A tryptophan on a beta strand is the most distinctive residue of this site on peptide methionine sulfoxide reductase from Actinomycetes. Around it lie a phenylalanine, a few glutamates and arginines, and several loops. Our binder is a 121-residue nanobody. Nothing described here has been made or tested in a lab, so every structure and every effect on binding is a computed prediction.

The target sequence: MGVRSASLSALVERIPEGWTRAIYNGRTYGLARTTRADGKSTTIFAEELGGTDLISANVYLTVAAEHLRACEMPAAKVLAFLRAWTPA

The starting nanobody: QVQLVESGGGLVQAGGSLRLSCAASGRTFRRIYEGWFRQAPGKEREFVAVVAWSRGITDYAHSVKGRFTISRDNAKNTVYLQMNSLKPEDTAVYYCAVADIGPPGGAERYWGQGTQVTVSS

In silico complex, binder last:
Amino acid sequence: MGVRSASLSALVERIPEGWTRAIYNGRTYGLARTTRADGKSTTIFAEELGGTDLISANVYLTVAAEHLRACEMPAAKVLAFLRAWTPA
Amino acid sequence: QVQLVESGGGLVQAGGSLRLSCAASGRTFRRIYEGWFRQAPGKEREFVAVVAWSRGITDYAHSVKGRFTISRDNAKNTVYLQMNSLKPEDTAVYYCAVADIGPPGGAERYWGQGTQVTVSS
Repeated sequence: MGVRSASLSALVERIPEGWTRAIYNGRTYGLARTTRADGKSTTIFAEELGGTDLISANVYLTVAAEHLRACEMPAAKVLAFLRAWTPA
Repeated sequence: QVQLVESGGGLVQAGGSLRLSCAASGRTFRRIYEGWFRQAPGKEREFVAVVAWSRGITDYAHSVKGRFTISRDNAKNTVYLQMNSLKPEDTAVYYCAVADIGPPGGAERYWGQGTQVTVSS
């Protein structure tokens, strides 16, 4: 498959609403996607099962753009996870 | 802050059943999921079961699937773990966990104190 850089929307849409198990860097995470009632924002939360790593961010959709707001961590950390996780 | 109180643990013979309860109290902002983890002596804490707040999706560790059932009673703010067909390998302290994102958006995970489950052969 030819690969273009995935948009933020495409990265979020790969995540099932609710919960799924994910593999990232050889470790298992619980990955949760929760779409807010306004339909314009999504909370992403992943935690390493049996470990301490966390991924936490909100994604906001505006008329003009999509915005990632990482929660107390670098946005690059969140994006690396979103690009690389695979279903367990 | 969220406080979690587990109950329902105890001693049971192999093949038996127990129902664990986790009552949550205190303020939450955005519940993400509730779940159960367990820790046997000398081992790392391991995932057992989870129910996501959104859409009620559940998941289970392979070792308990088909034997354990997680459920949630929103009116009572309580999550349950029904444990059937118990095996000595299920012996552990069982911990309730809640994941929440509060204002200003920091992720927090809360744990109960744990309840002992002992399965005799």

Residues are numbered sequentially along each chain, without an antibody numbering scheme. At the start, the binder's Y33, V50, A52 and D59 gather around that tryptophan, the target's W19, while its I32, Y33, A99 and A107 meet the target's F45. Each candidate makes one or two substitutions in the baseline, meaning the best design so far, and is compared with it.

What's the binding outcome of making S54E and R109Y together?

Prediction: A large reduction. In the baseline, S54 in CDR2 hydrogen-bonds to the target's E17, and R109 in CDR3 forms a salt bridge with the target's E47. The candidate cannot be placed reliably on the target, so there are no new contacts to inspect. Glutamate may be repelled by E17, and tyrosine cannot supply the positive charge that suits E47. Either could be responsible, and neither is kept.

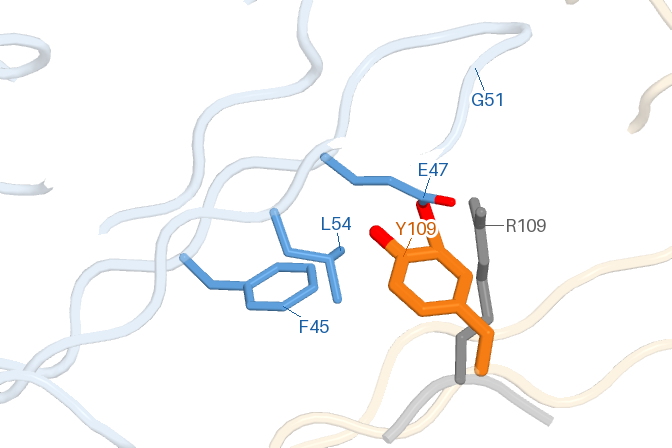
R109Y near the target's F45, E47 and L54, with the old side chain in gray, the new one in orange and target residues in blue. Only one of the repeated predictions is pictured each time, with dashes for its possible hydrogen bonds; some don't hold up in repeat predictions, and the text doesn't count them.

True or false: S54L is expected to make the nanobody a weaker binder.

Prediction: True, it becomes weaker. This time the CDR2 serine changes alone, and again no dependable binding arrangement emerges. Leucine has no hydroxyl to offer the target's E17, and it brings greasy bulk close to a charged group. A small hydrogen-bond donor seems the better fit, and S54 stays.

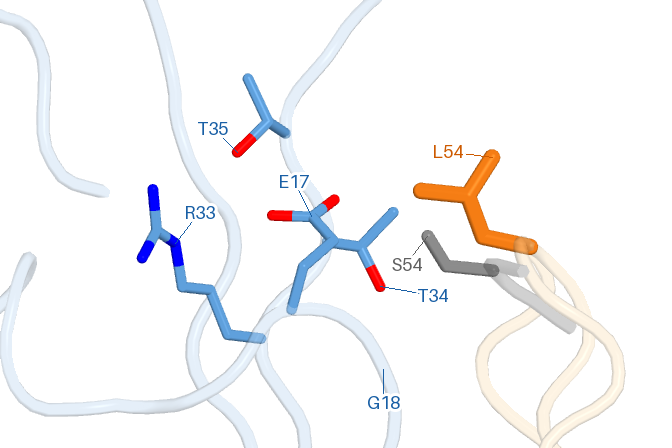
S54L with the target's E17, G18 and nearby residues.

Does P104R weaken or strengthen predicted binding?

Prediction: It strengthens it. The CDR3 proline makes no consistent contact with the target, whereas arginine reaches E72 on a target loop and forms a salt bridge. Elsewhere, the binder's R30 gains a hydrogen bond to the backbone of the target's T35, and its R109 lies less snugly against E47. The new charge pair is a plausible source of the gain, although removing proline may also let the loop settle differently. P104R enters the baseline.

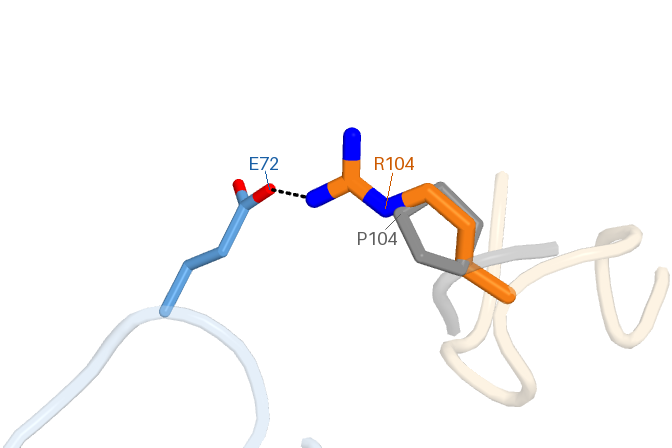
P104R and the target's E72.

If we make D59R, do we expect to lose affinity?

Prediction: Yes, affinity falls. D59 in CDR2 rests against the target's W19 and forms a salt bridge with its R21. With arginine here, the model finds no convincing way to seat the binder. Reversing the charge puts two positive side chains near each other, which probably turns an attraction into a repulsion. We keep D59.

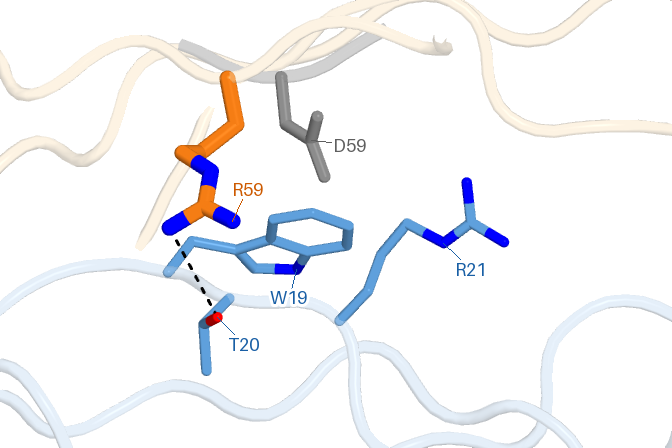
D59R beside the target's W19, T20 and R21.

What does R30T do to predicted binding?

Prediction: No meaningful shift. R30 in CDR1 is a mixed blessing: it hydrogen-bonds to the target's T35 backbone and leans on R36, but that brings like charges together. Threonine gives up all of this and only grazes the target's T34. Elsewhere, the binder's R109 regains close contact with E47, while its F47 loses contact with W19 and its A107 loses a backbone hydrogen bond to S56. Relief from repulsion may roughly cancel the lost contacts. The baseline is unchanged.

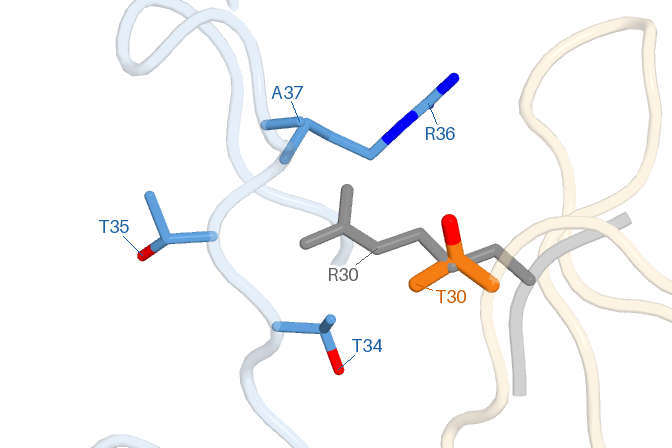
R30T alongside the target's T34, T35, R36 and A37.

True or false: V50F lowers predicted affinity.

Prediction: True, and by a wide margin. V50 in CDR2 sits against the target's W19. Pairing one aromatic ring with another can look attractive, but this candidate yields no trustworthy model of the complex. Phenylalanine is much larger than valine and likely crowds the space that the tryptophan occupies. The substitution is dropped.

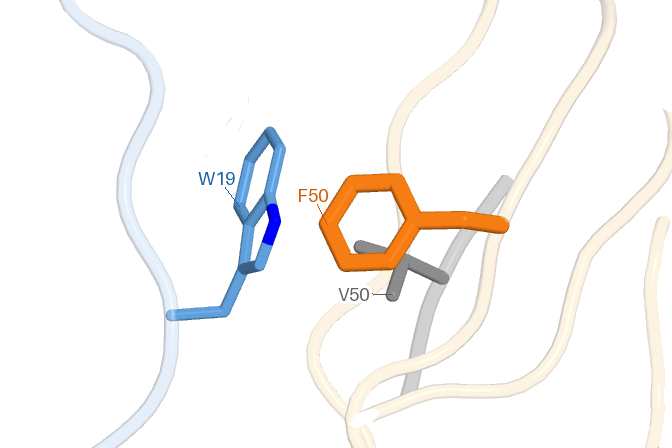
V50F next to the target's W19.

Does V50A weaken or strengthen binding in the model?

Prediction: It weakens it greatly. Shrinking the same CDR2 residue also leaves the binder without a well-defined position. Alanine lacks the branches with which valine meets W19, so it may leave a gap. Taken with the phenylalanine result, this suggests that being hydrophobic is not enough here and that size matters too. V50 remains.

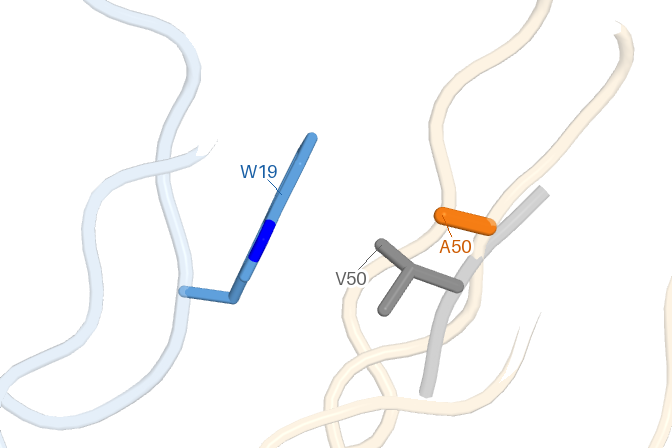
V50A next to the target's W19.

If we make R30Q and G106N, is affinity predicted to drop?

Prediction: No, we gain affinity. In CDR1, glutamine keeps arginine's contact with the target's R36 and its hydrogen bond to the T35 backbone, adds one to the A37 backbone, and removes the like-charge pairing. In CDR3, glycine only skims the target's S56, N58 and C71, while asparagine settles against C71.

The binder's R109 also moves back into close contact with E47. Its A107 loses the backbone hydrogen bond to S56, and its R104 loses the salt bridge to E72, so that charge pair is evidently not essential to a favorable model. Both substitutions make chemical sense, but we cannot divide the credit between them. They go forward together.

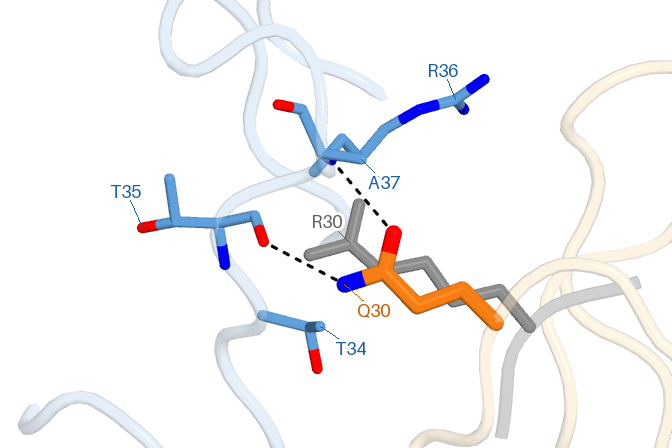
R30Q alongside the target's T34, T35, R36 and A37.

What's the binding outcome of Y33F combined with R109N?

Prediction: A steep reduction. Y33 in CDR1 touches both W19 and F45 on the target and hydrogen-bonds to E47, the same glutamate that pairs with R109 in CDR3. Phenylalanine keeps the ring but lacks the hydroxyl, and asparagine is shorter than arginine and neutral. No reliable complex emerges. Depriving E47 of both partners is a likely cause, though the separate costs are unknown. Both substitutions are discarded.

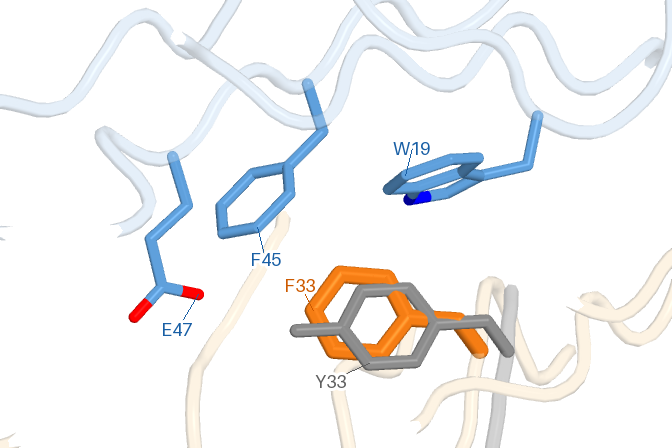
Y33F among the target's W19, F45 and E47.

True or false: V50I with D59Q makes for a weaker predicted binder.

Prediction: True, it becomes weaker. Both CDR2 positions still touch the target's W19, but glutamine makes neither aspartate's hydrogen bond to W19 nor its salt bridge with R21. The binder's framework residue F47 picks up a contact with R21. Losing the negative charge fits the earlier D59R result, yet isoleucine's extra bulk could also contribute. The baseline keeps V50 and D59.

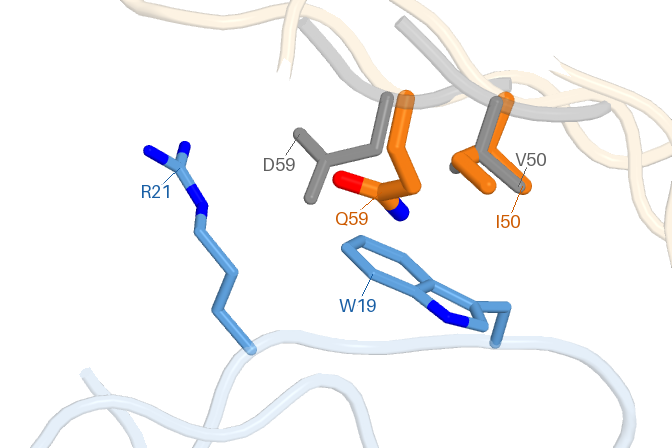
V50I and D59Q with the target's W19 and R21.

Is A99V expected to weaken or strengthen binding?

Prediction: To strengthen it. This CDR3 position lies against the target's F45 both before and after the change. Valine offers more nonpolar surface, which probably fits the ring more fully. Nearby, the binder's Y33 gains contact with the target's A32, while its I101 loses contact with T43. A99V joins the baseline.

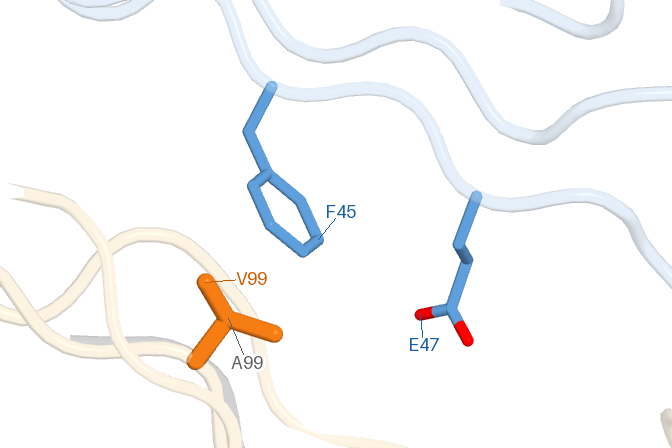
A99V near the target's F45 and E47.

If we make I32E and R109Y, do we lose affinity in the model?

Prediction: Yes, affinity falls sharply. By now, I32 in CDR1 only brushes the target's A32, T34 and T43, while R109 in CDR3 still forms its salt bridge with E47. The candidate's placement is too uncertain to give contacts. Glutamate may be unwelcome among these uncharged neighbors, and tyrosine removes the charge pair. Replacing R109 has gone badly each time, but always alongside another substitution, so the evidence is circumstantial. Neither change is kept.

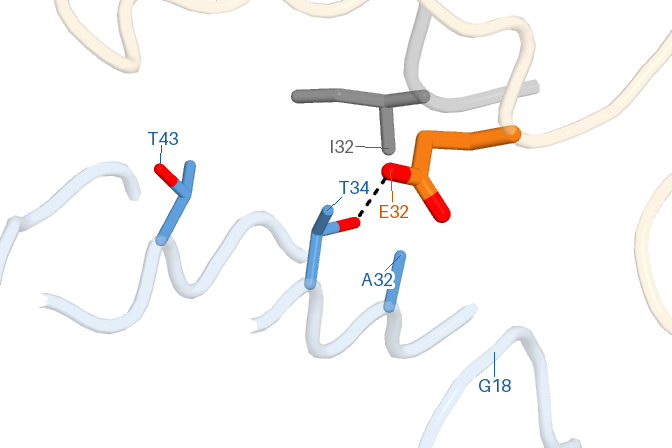
I32E with the target's G18, A32, T34 and T43.

What's the binding outcome of I57T?

Prediction: Little or no change. I57 in CDR2 makes only glancing contact with the target's E17, G18 and W19, and the smaller, more polar threonine just brushes W19. The position appears peripheral, with little to gain or lose from this swap. The baseline retains I57.

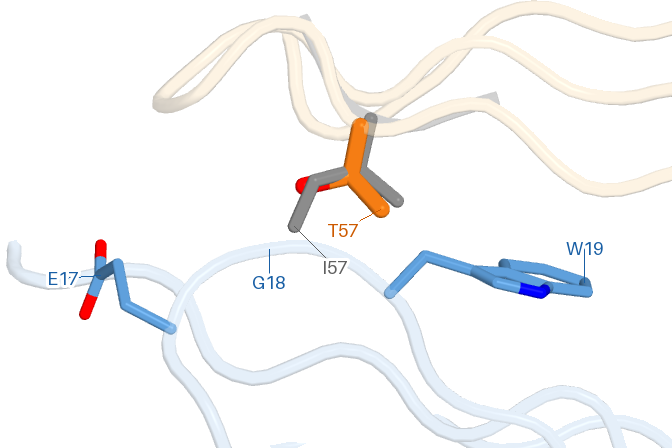
I57T near the target's E17, G18 and W19.

True or false: V99S weakens predicted binding.

Prediction: True, it becomes much weaker. Valine in CDR3 fits against the target's F45, but serine hardly reaches it. Other contacts go too: the binder's Q30 loses its hydrogen bond to the A37 backbone, Y33 loses contact with A32, and S54 loses its hydrogen bond to E17. A small polar group seems a poor partner for the ring, and the scattered losses suggest that this position helps seat the whole nanobody. V99 stays.

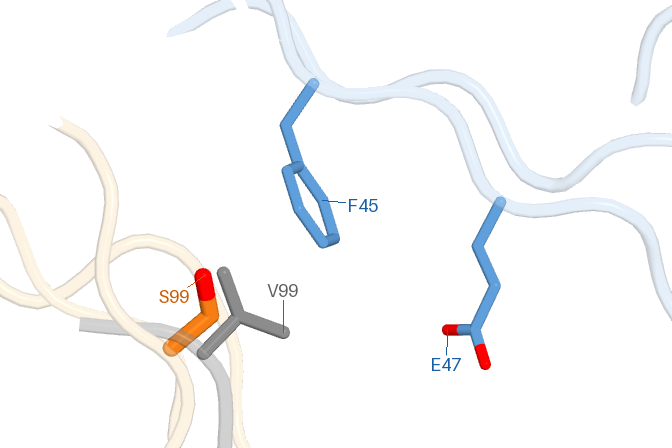
V99S near the target's F45 and E47.

Does D59E weaken or strengthen modelled binding?

Prediction: Neither; it's steady. Glutamate at this CDR2 position preserves the contact with the target's W19 and the salt bridge with R21, though the hydrogen bond to W19 disappears. Alongside the arginine and glutamine candidates, this suggests that negative charge matters more than exact length or that hydrogen bond. With no clear gain, D59 is retained.

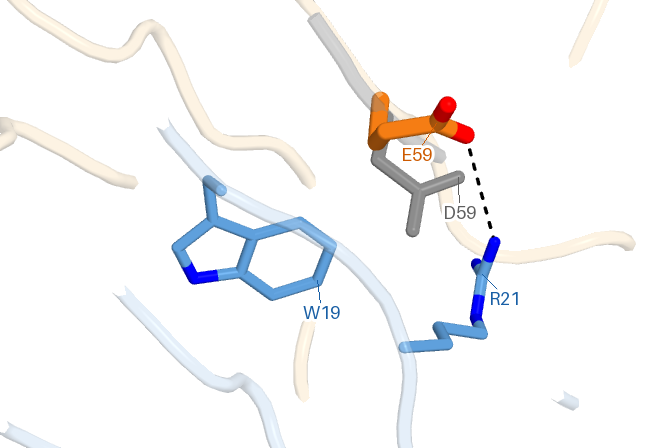
D59E with the target's W19 and R21.

If we make V99N, should we expect to lose affinity?

Prediction: Yes, affinity falls. Asparagine in CDR3 still lies against the target's F45, as valine does, so the contacts alone don't explain the drop. A reasonable inference is that a polar amide pays a price for shedding water beside a hydrophobic ring, which agrees with the serine result. We keep V99.

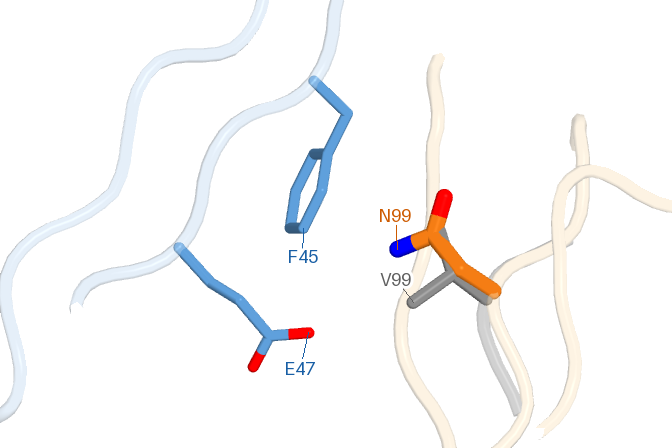
V99N near the target's F45 and E47.

The best design overall carries R30Q, A99V, P104R and G106N. It is predicted to bind far better than the starting nanobody, although confidence in its modelled interface is only moderate.

Its sequence: QVQLVESGGGLVQAGGSLRLSCAASGRTFQRIYEGWFRQAPGKEREFVAVVAWSRGITDYAHSVKGRFTISRDNAKNTVYLQMNSLKPEDTAVYYCAVVDIGPRGNAERYWGQGTQVTVSS

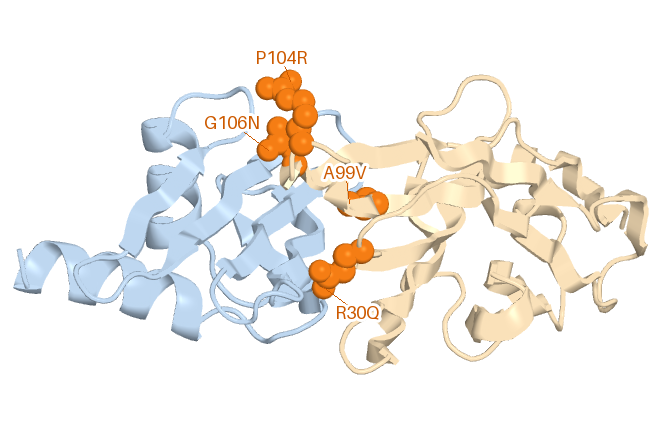
The final complex, with the target in pale blue, the binder in pale orange and the side chains that differ from the start as orange spheres.

So what does this target want from a binder? The predictions favor well-sized nonpolar side chains against its aromatic residues: valine at binder position 50 for W19, and valine at 99 for F45. Around these they favor matched polar partners, with an acid at 59 for the target's R21 and a small hydrogen-bond donor at 54 for E17. The binder's Y33, which spans both rings, and R109 both engage the target's E47 and look worth preserving, though neither is changed alone.

At the edges, the predictions favor arginine over proline at binder position 104, even though its salt bridge does not last. They also favor, as a pair, a neutral glutamine at 30 beside the target's R36 and an asparagine at 106 against C71. Position 57 tolerates threonine. The things to avoid are a much larger or smaller residue at 50, a polar one at 99, a greasy one at 54, a positive charge facing R21, and combinations that take away the partners of E47.